# Fitting a minibinder to a DUF2170 family protein

How does a small helical protein hold a surface that is partly oily, partly charged and partly loop? Covering a nonpolar group frees it from water, whereas covering a polar group costs hydration that a new partner must repay. Our site mixes both kinds, across two helices, a short loop and a C-terminal tail.

The target is a DUF2170 family protein from Sphingomonas, possibly a single domain of it: MTDIWTVRSLKAALDSSAPVRAGEFTPRIVEGADPVLLVTMHHHGDLELFVNVSEAQISASVLLWPCDEQDDRAAFNEFLLKSQQLVPLSNFGIGSVDGRDYYELFGELATSSPLDTVVIELNTLAQNAIDAATDLRHAQIPAA

We start from this 64-residue minibinder: VSSSRYGNRDVVREAYKKLLRMVRDPSTTPADIVRLLKENPGLFEFLQDNFPEFAAKYEEGVLA

Every structure and binding effect here comes from a model, and none is an experimental measurement. Each variant carries one mutation and is compared with the baseline, the best design up to that point.

## The target's tail and the binder residues near it

We begin with V23L, in the binder's first helix, where valine only grazes Q140 in the target's tail. For binding to the target, the mutation is predicted to be beneficial. The leucine rests against target P142, and from the binder's fourth helix F54 reaches target A143 while K57 hydrogen bonds to the backbone of A143 and A144. Binder R13 loses a backbone hydrogen bond to target L86, and binder R24 leaves Q140. The longer side chain probably helps seat the tail by reaching its proline ring. V23L joins the baseline.

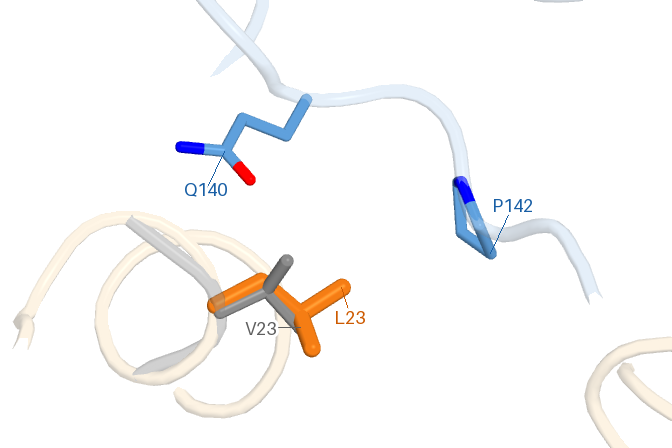
V23L beside target Q140 and P142, with the old side chain gray, the new one orange and target residues blue. Throughout, dashed lines are the polar contacts of just the one model drawn; the description keeps to bonds found in a majority of the models.

K57G removes that binder lysine, which lies against target A144 as well as bonding to the tail's backbone. With glycine introduced, the predicted affinity holds steady. Position 57 now has no lasting contact, which suggests that these bonds are worth little, perhaps because water serves a chain end equally well. We keep K57.

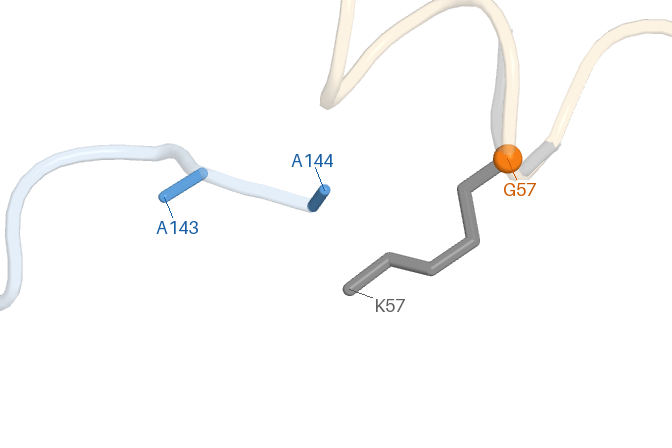
K57G with target A143 and A144.

Further along the fourth helix, G61A replaces a glycine that has no stable contact with the target. Computed binding comes out about equal to the baseline. Alanine makes no such contact either, and although it generally suits a helix better, no benefit shows here. G61 stays.

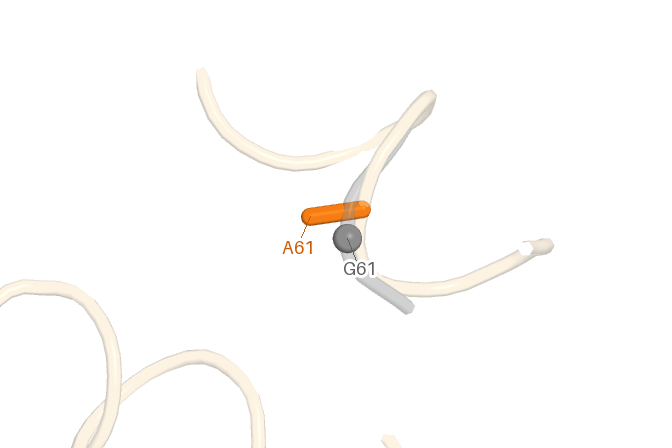
G61A, with no target residue close enough to be drawn.

## Along the binder's first helix

Binder R13 lies across target L86 and P88, hydrogen bonds to N128 and forms a salt bridge with D131. Here we examine R13I, and predicted binding is diminished by it. Isoleucine retains L86 and P88 but gives up the polar partners, and binder K57 loses its bond to target A144. A short, branched side chain apparently adds too little surface to repay what it removes. The baseline is unchanged.

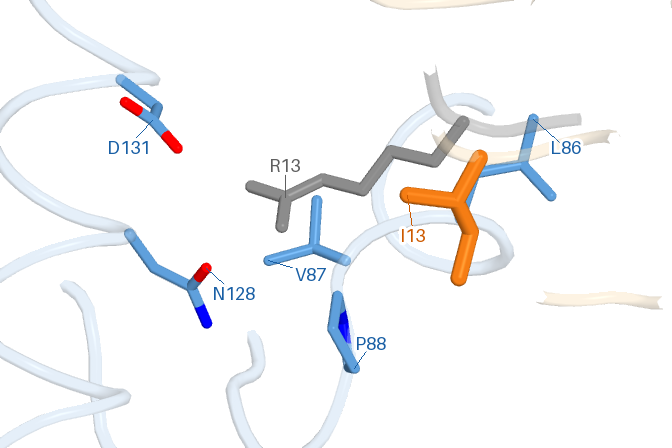
R13I among target L86, V87, P88, N128 and D131.

R24K exchanges one positive residue for another, where the binder's arginine hydrogen bonds to the backbone of target T134. The variant is expected to associate as readily as the baseline. Lysine merely brushes target H138, A139 and Q140, while binder R13 regains its bond to the L86 backbone. Either the T134 bond matters little or the changes offset each other. We retain R24.

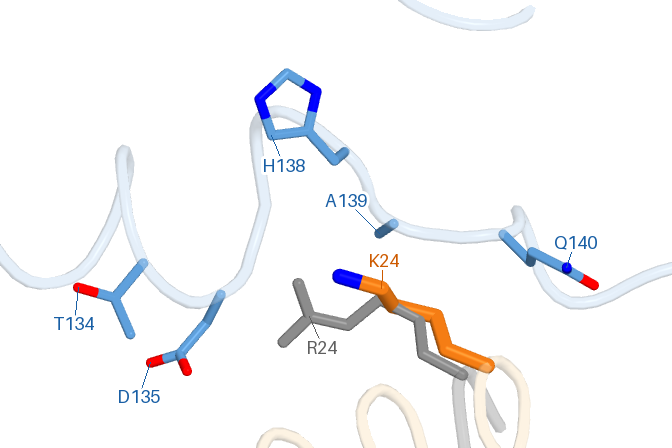
R24K near target T134, D135, H138, A139 and Q140.

Next is Y16L. The binder's tyrosine sits against target S83 and L86 and hydrogen bonds to S83. The model finds this mutation very harmful to binding. Leucine only skims target F79, S83 and L86. Although binder F46 gains a contact with S83, binder L20 and F54 slip from the tail and N50 loses its bond to target Q85. Tyrosine seems to steady the wider interface, though we cannot separate the ring's contribution from the hydroxyl's. Y16 remains.

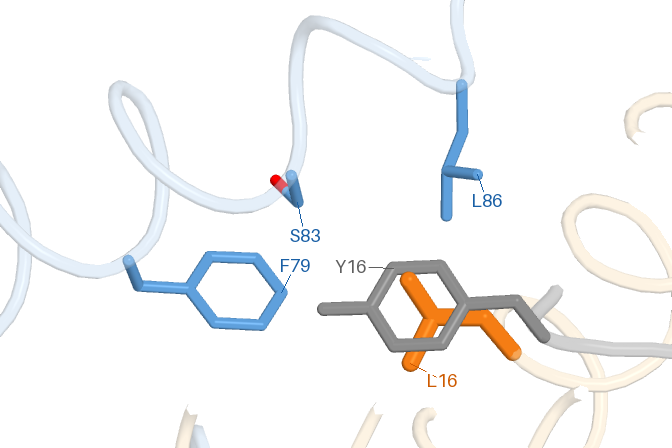
Y16L facing target F79, S83 and L86.

## Between the tail and the target's aspartates

F54Y adds a hydroxyl to a ring in the binder's fourth helix that covers target P142 and A143. With tyrosine in place, the modelled affinity stays level. The ring covers the same residues, while binder K57 loses its bond to target A144. The hydroxyl finds no evident partner, so the shared ring presumably does the work. We stay with F54.

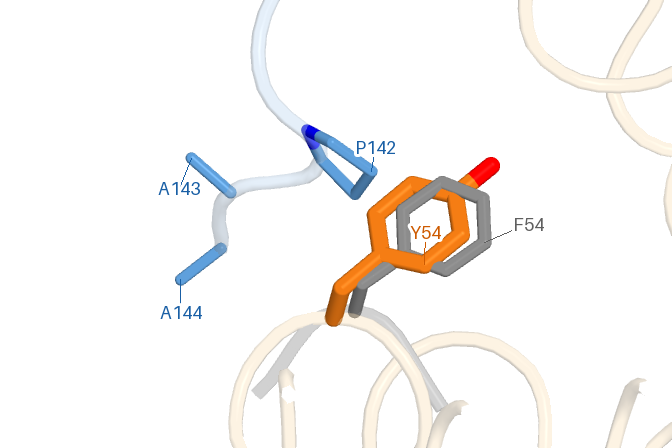
F54Y alongside target P142, A143 and A144.

R13Y returns to the first-helix arginine that spans target L86 and P88 and bonds with N128 and D131. Predicted binding comes out stronger than for the baseline. Tyrosine lies across target L86, V87 and P88, and binder L20 picks up target A139. Like isoleucine, it gives up the hydrogen bond and salt bridge, so those are replaceable. The likely difference is that a broad ring covers this nonpolar stretch more fully. R13Y is carried forward alongside V23L.

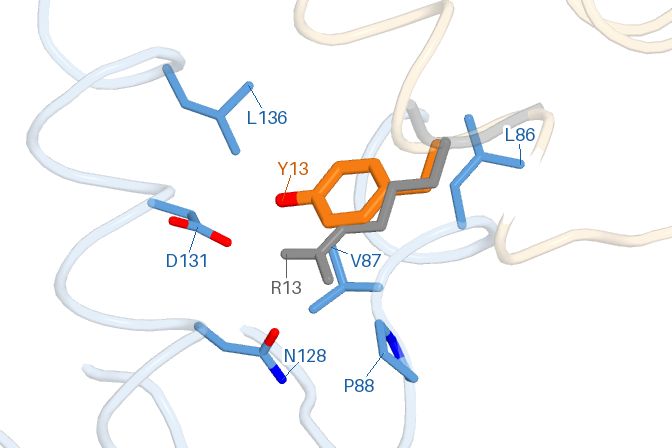
R13Y with target L86, V87, P88, N128, D131 and L136.

One helical turn away, binder K17 forms a salt bridge with target D131 and leans on D135. We test K17R, and binding is predicted to be essentially unaffected. Arginine bridges both aspartates and touches target L136, while binder L20 gains L136 and F46 gains target K82. Extra contacts need not mean extra affinity: lysine may already satisfy the acidic patch, with further pairing offset by lost hydration. K17 is kept.

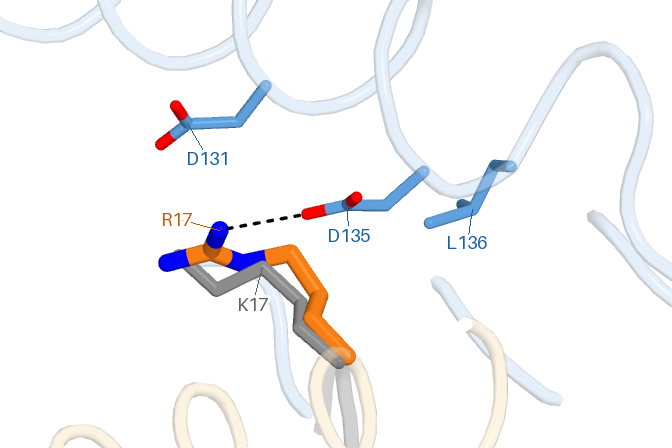
K17R opposite target D131, D135 and L136.

E53A shortens a glutamate in the binder's fourth helix that rests on target A144. In the model, this variant associates about as readily as the baseline. Alanine touches target A143, and the tail trades partners, gaining binder F51, P52 and a backbone hydrogen bond with F54 while losing L23 and K57. The tail appears to have more than one comparable resting place. We leave E53 as it is.

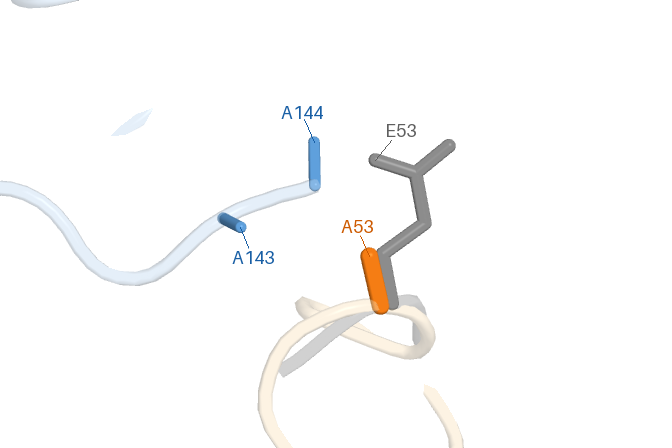
E53A next to target A143 and A144.

## The target's F79 to L86 helix and its surroundings

L20W enlarges a leucine in the binder's first helix that nestles among target F79, A139 and P142. The mutation is predicted to be harmful to binding. Tryptophan keeps F79 and A139 and reaches target L136, but loses P142. Binder L23 and F51 also lose that proline, and F54 loses target A143. The bulky indole probably pushes the tail away from its other partners. L20 stays in the baseline.

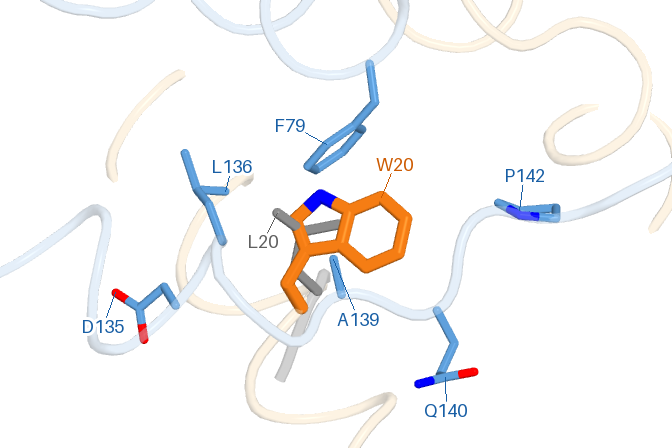
L20W amid target F79, D135, L136, A139, Q140 and P142.

Y6F removes the hydroxyl from a tyrosine in a binder loop that only brushes target Q85. With this mutation, the computed affinity holds steady. Phenylalanine makes glancing contact with target Q85 and L86, so the position seems too peripheral for the hydroxyl to matter. We keep Y6.

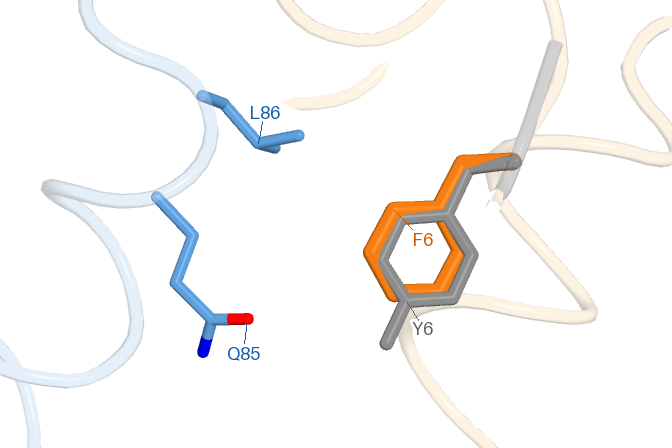
Y6F near target Q85 and L86.

Binder F51, in the loop before the fourth helix, contacts target F79, K82 and P142, linking helix and tail. With F51Y, modelled binding comes out about the same as for the baseline. Tyrosine keeps K82 and P142 and exchanges F79 for target I141, while binder F46 gains K82. An aromatic ring apparently can span this gap in either arrangement. F51 is retained.

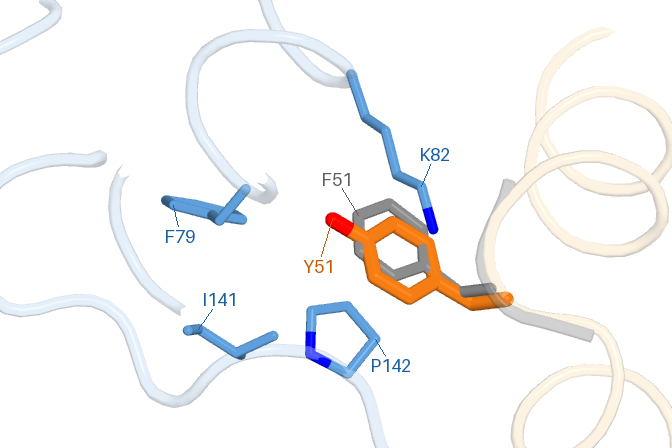
F51Y with target F79, K82, I141 and P142.

L20V shortens the binder leucine that meets target F79, A139 and P142. Here the predicted binding is diminished. Valine holds only A139, probably leaving the space between helix and tail underfilled. Taken with tryptophan, this suggests a position that selects for size and shape, with both alternatives losing P142. The baseline keeps leucine.

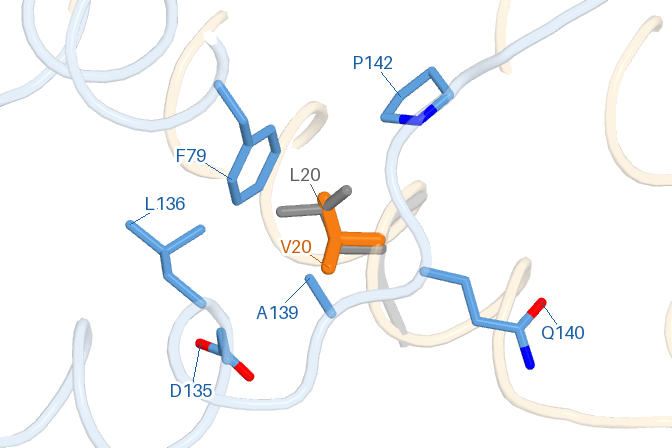
L20V surrounded by target F79, D135, L136, A139, Q140 and P142.

F51Q puts a polar amide in place of the binder ring lying against target F79, K82 and P142. The variant is expected to associate less readily than the baseline. Glutamine makes only faint contact with target F79 and I141. Binder L20 loses target P142, and F54 and K57 lose contacts with A143. Without the flat ring, the tail seems to lack support. We do not take this mutation forward.

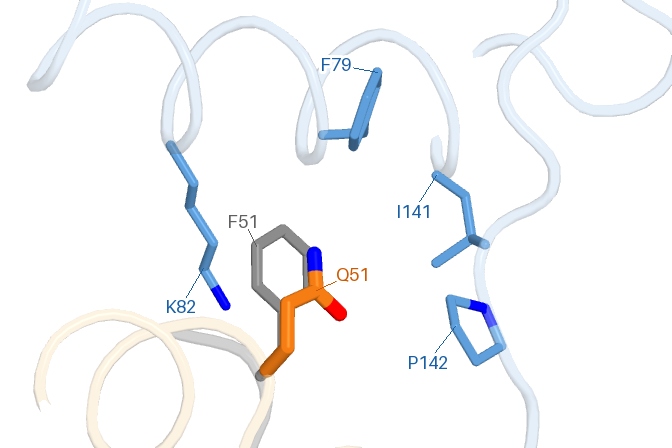
F51Q beside target F79, K82, I141 and P142.

Y16R brings a positive charge to the first-helix position where tyrosine hydrogen bonds to target S83 and lies against S83 and L86. For predicted binding, this is severely harmful. The model cannot place the binder reliably, so we have no contacts to interpret. Partly burying a charge could be costly, but neutral leucine also fares badly, which points to the loss of tyrosine's particular fit. Y16 stays.

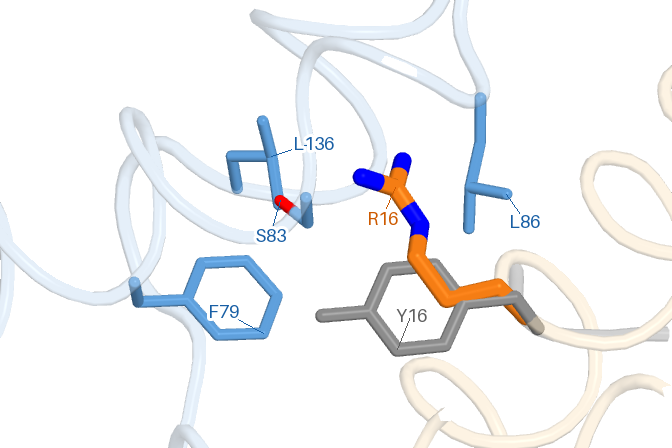
Y16R with target F79, S83, L86 and L136.

## The acidic patch and the loop facing the tail

K17N replaces the binder lysine that pairs with target D131 and touches D135. With asparagine introduced, the predicted affinity falls. D135 remains in contact, but the salt bridge is gone. The tail also shifts, leaving binder L23 and K57 and gaining contacts with R24, F51 and P52. Since arginine is tolerated, a long, positive side chain is probably what this patch needs. We keep K17.

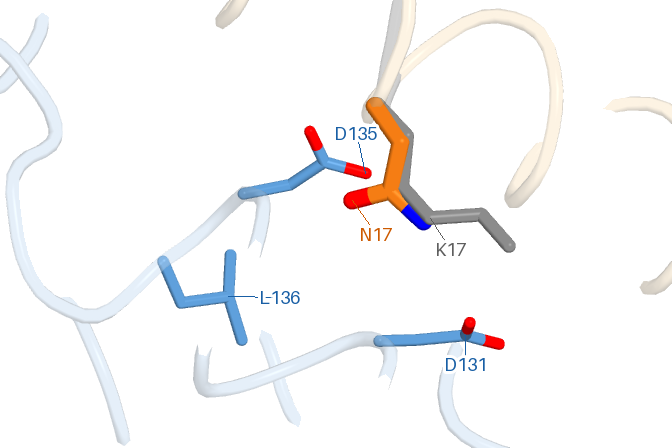
K17N facing target D131, D135 and L136.

F51L puts an aliphatic side chain in place of the binder's loop phenylalanine, which touches target F79, K82 and P142. Computed binding comes out weaker than for the baseline. Leucine just grazes target I141, binder L20 and L23 lose target P142, and F54 loses A143. With tyrosine tolerated and both glutamine and leucine unfavorable, the ring's size and flatness seem to matter more than hydrophobicity alone. F51 remains.

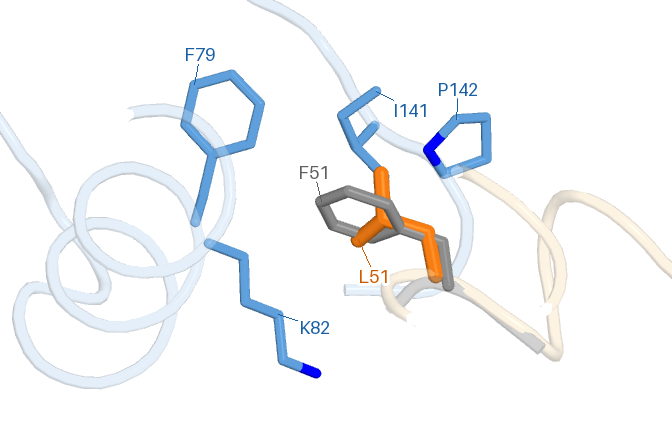
F51L among target F79, K82, I141 and P142.

## The whole interface

The best design carries R13Y and V23L. It is predicted to bind far better than the starting design, and its interface is modelled with confidence.

Its sequence is: VSSSRYGNRDVVYEAYKKLLRMLRDPSTTPADIVRLLKENPGLFEFLQDNFPEFAAKYEEGVLA

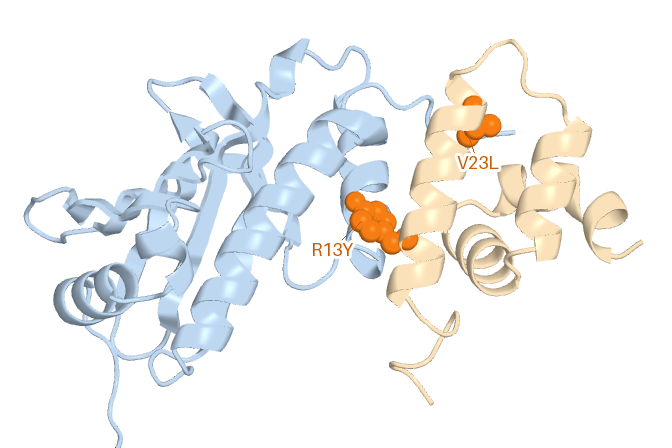
The final complex, with the target pale blue, the binder pale orange and the side chains that differ from the start as orange spheres.

So what does this target want? Along the binder's first helix, the predictions favor tyrosine at 16 against target S83 and L86, a broad ring such as tyrosine at 13 over target L86 to P88, and lysine or arginine at 17 for target D131 and D135. Around target P142, they favor leucines at binder positions 20 and 23 and an aromatic ring at 51, with either phenylalanine or tyrosine at 54.

Binder R9, V12, F46 and N50 also meet the target's K82 to L86 stretch, and R21 pairs with target D135, but their importance is untested. Binder positions 6, 24, 53, 57 and 61 tolerate the mutations tried.

The predictions argue most strongly against replacing binder Y16. They also disfavor isoleucine at 13, a short neutral residue at 17, going larger or smaller at 20, and losing the ring at 51. Overall, they favor well-fitted rings and leucines that cover the target's helix and cradle its tail, with positive charge kept beside the aspartates.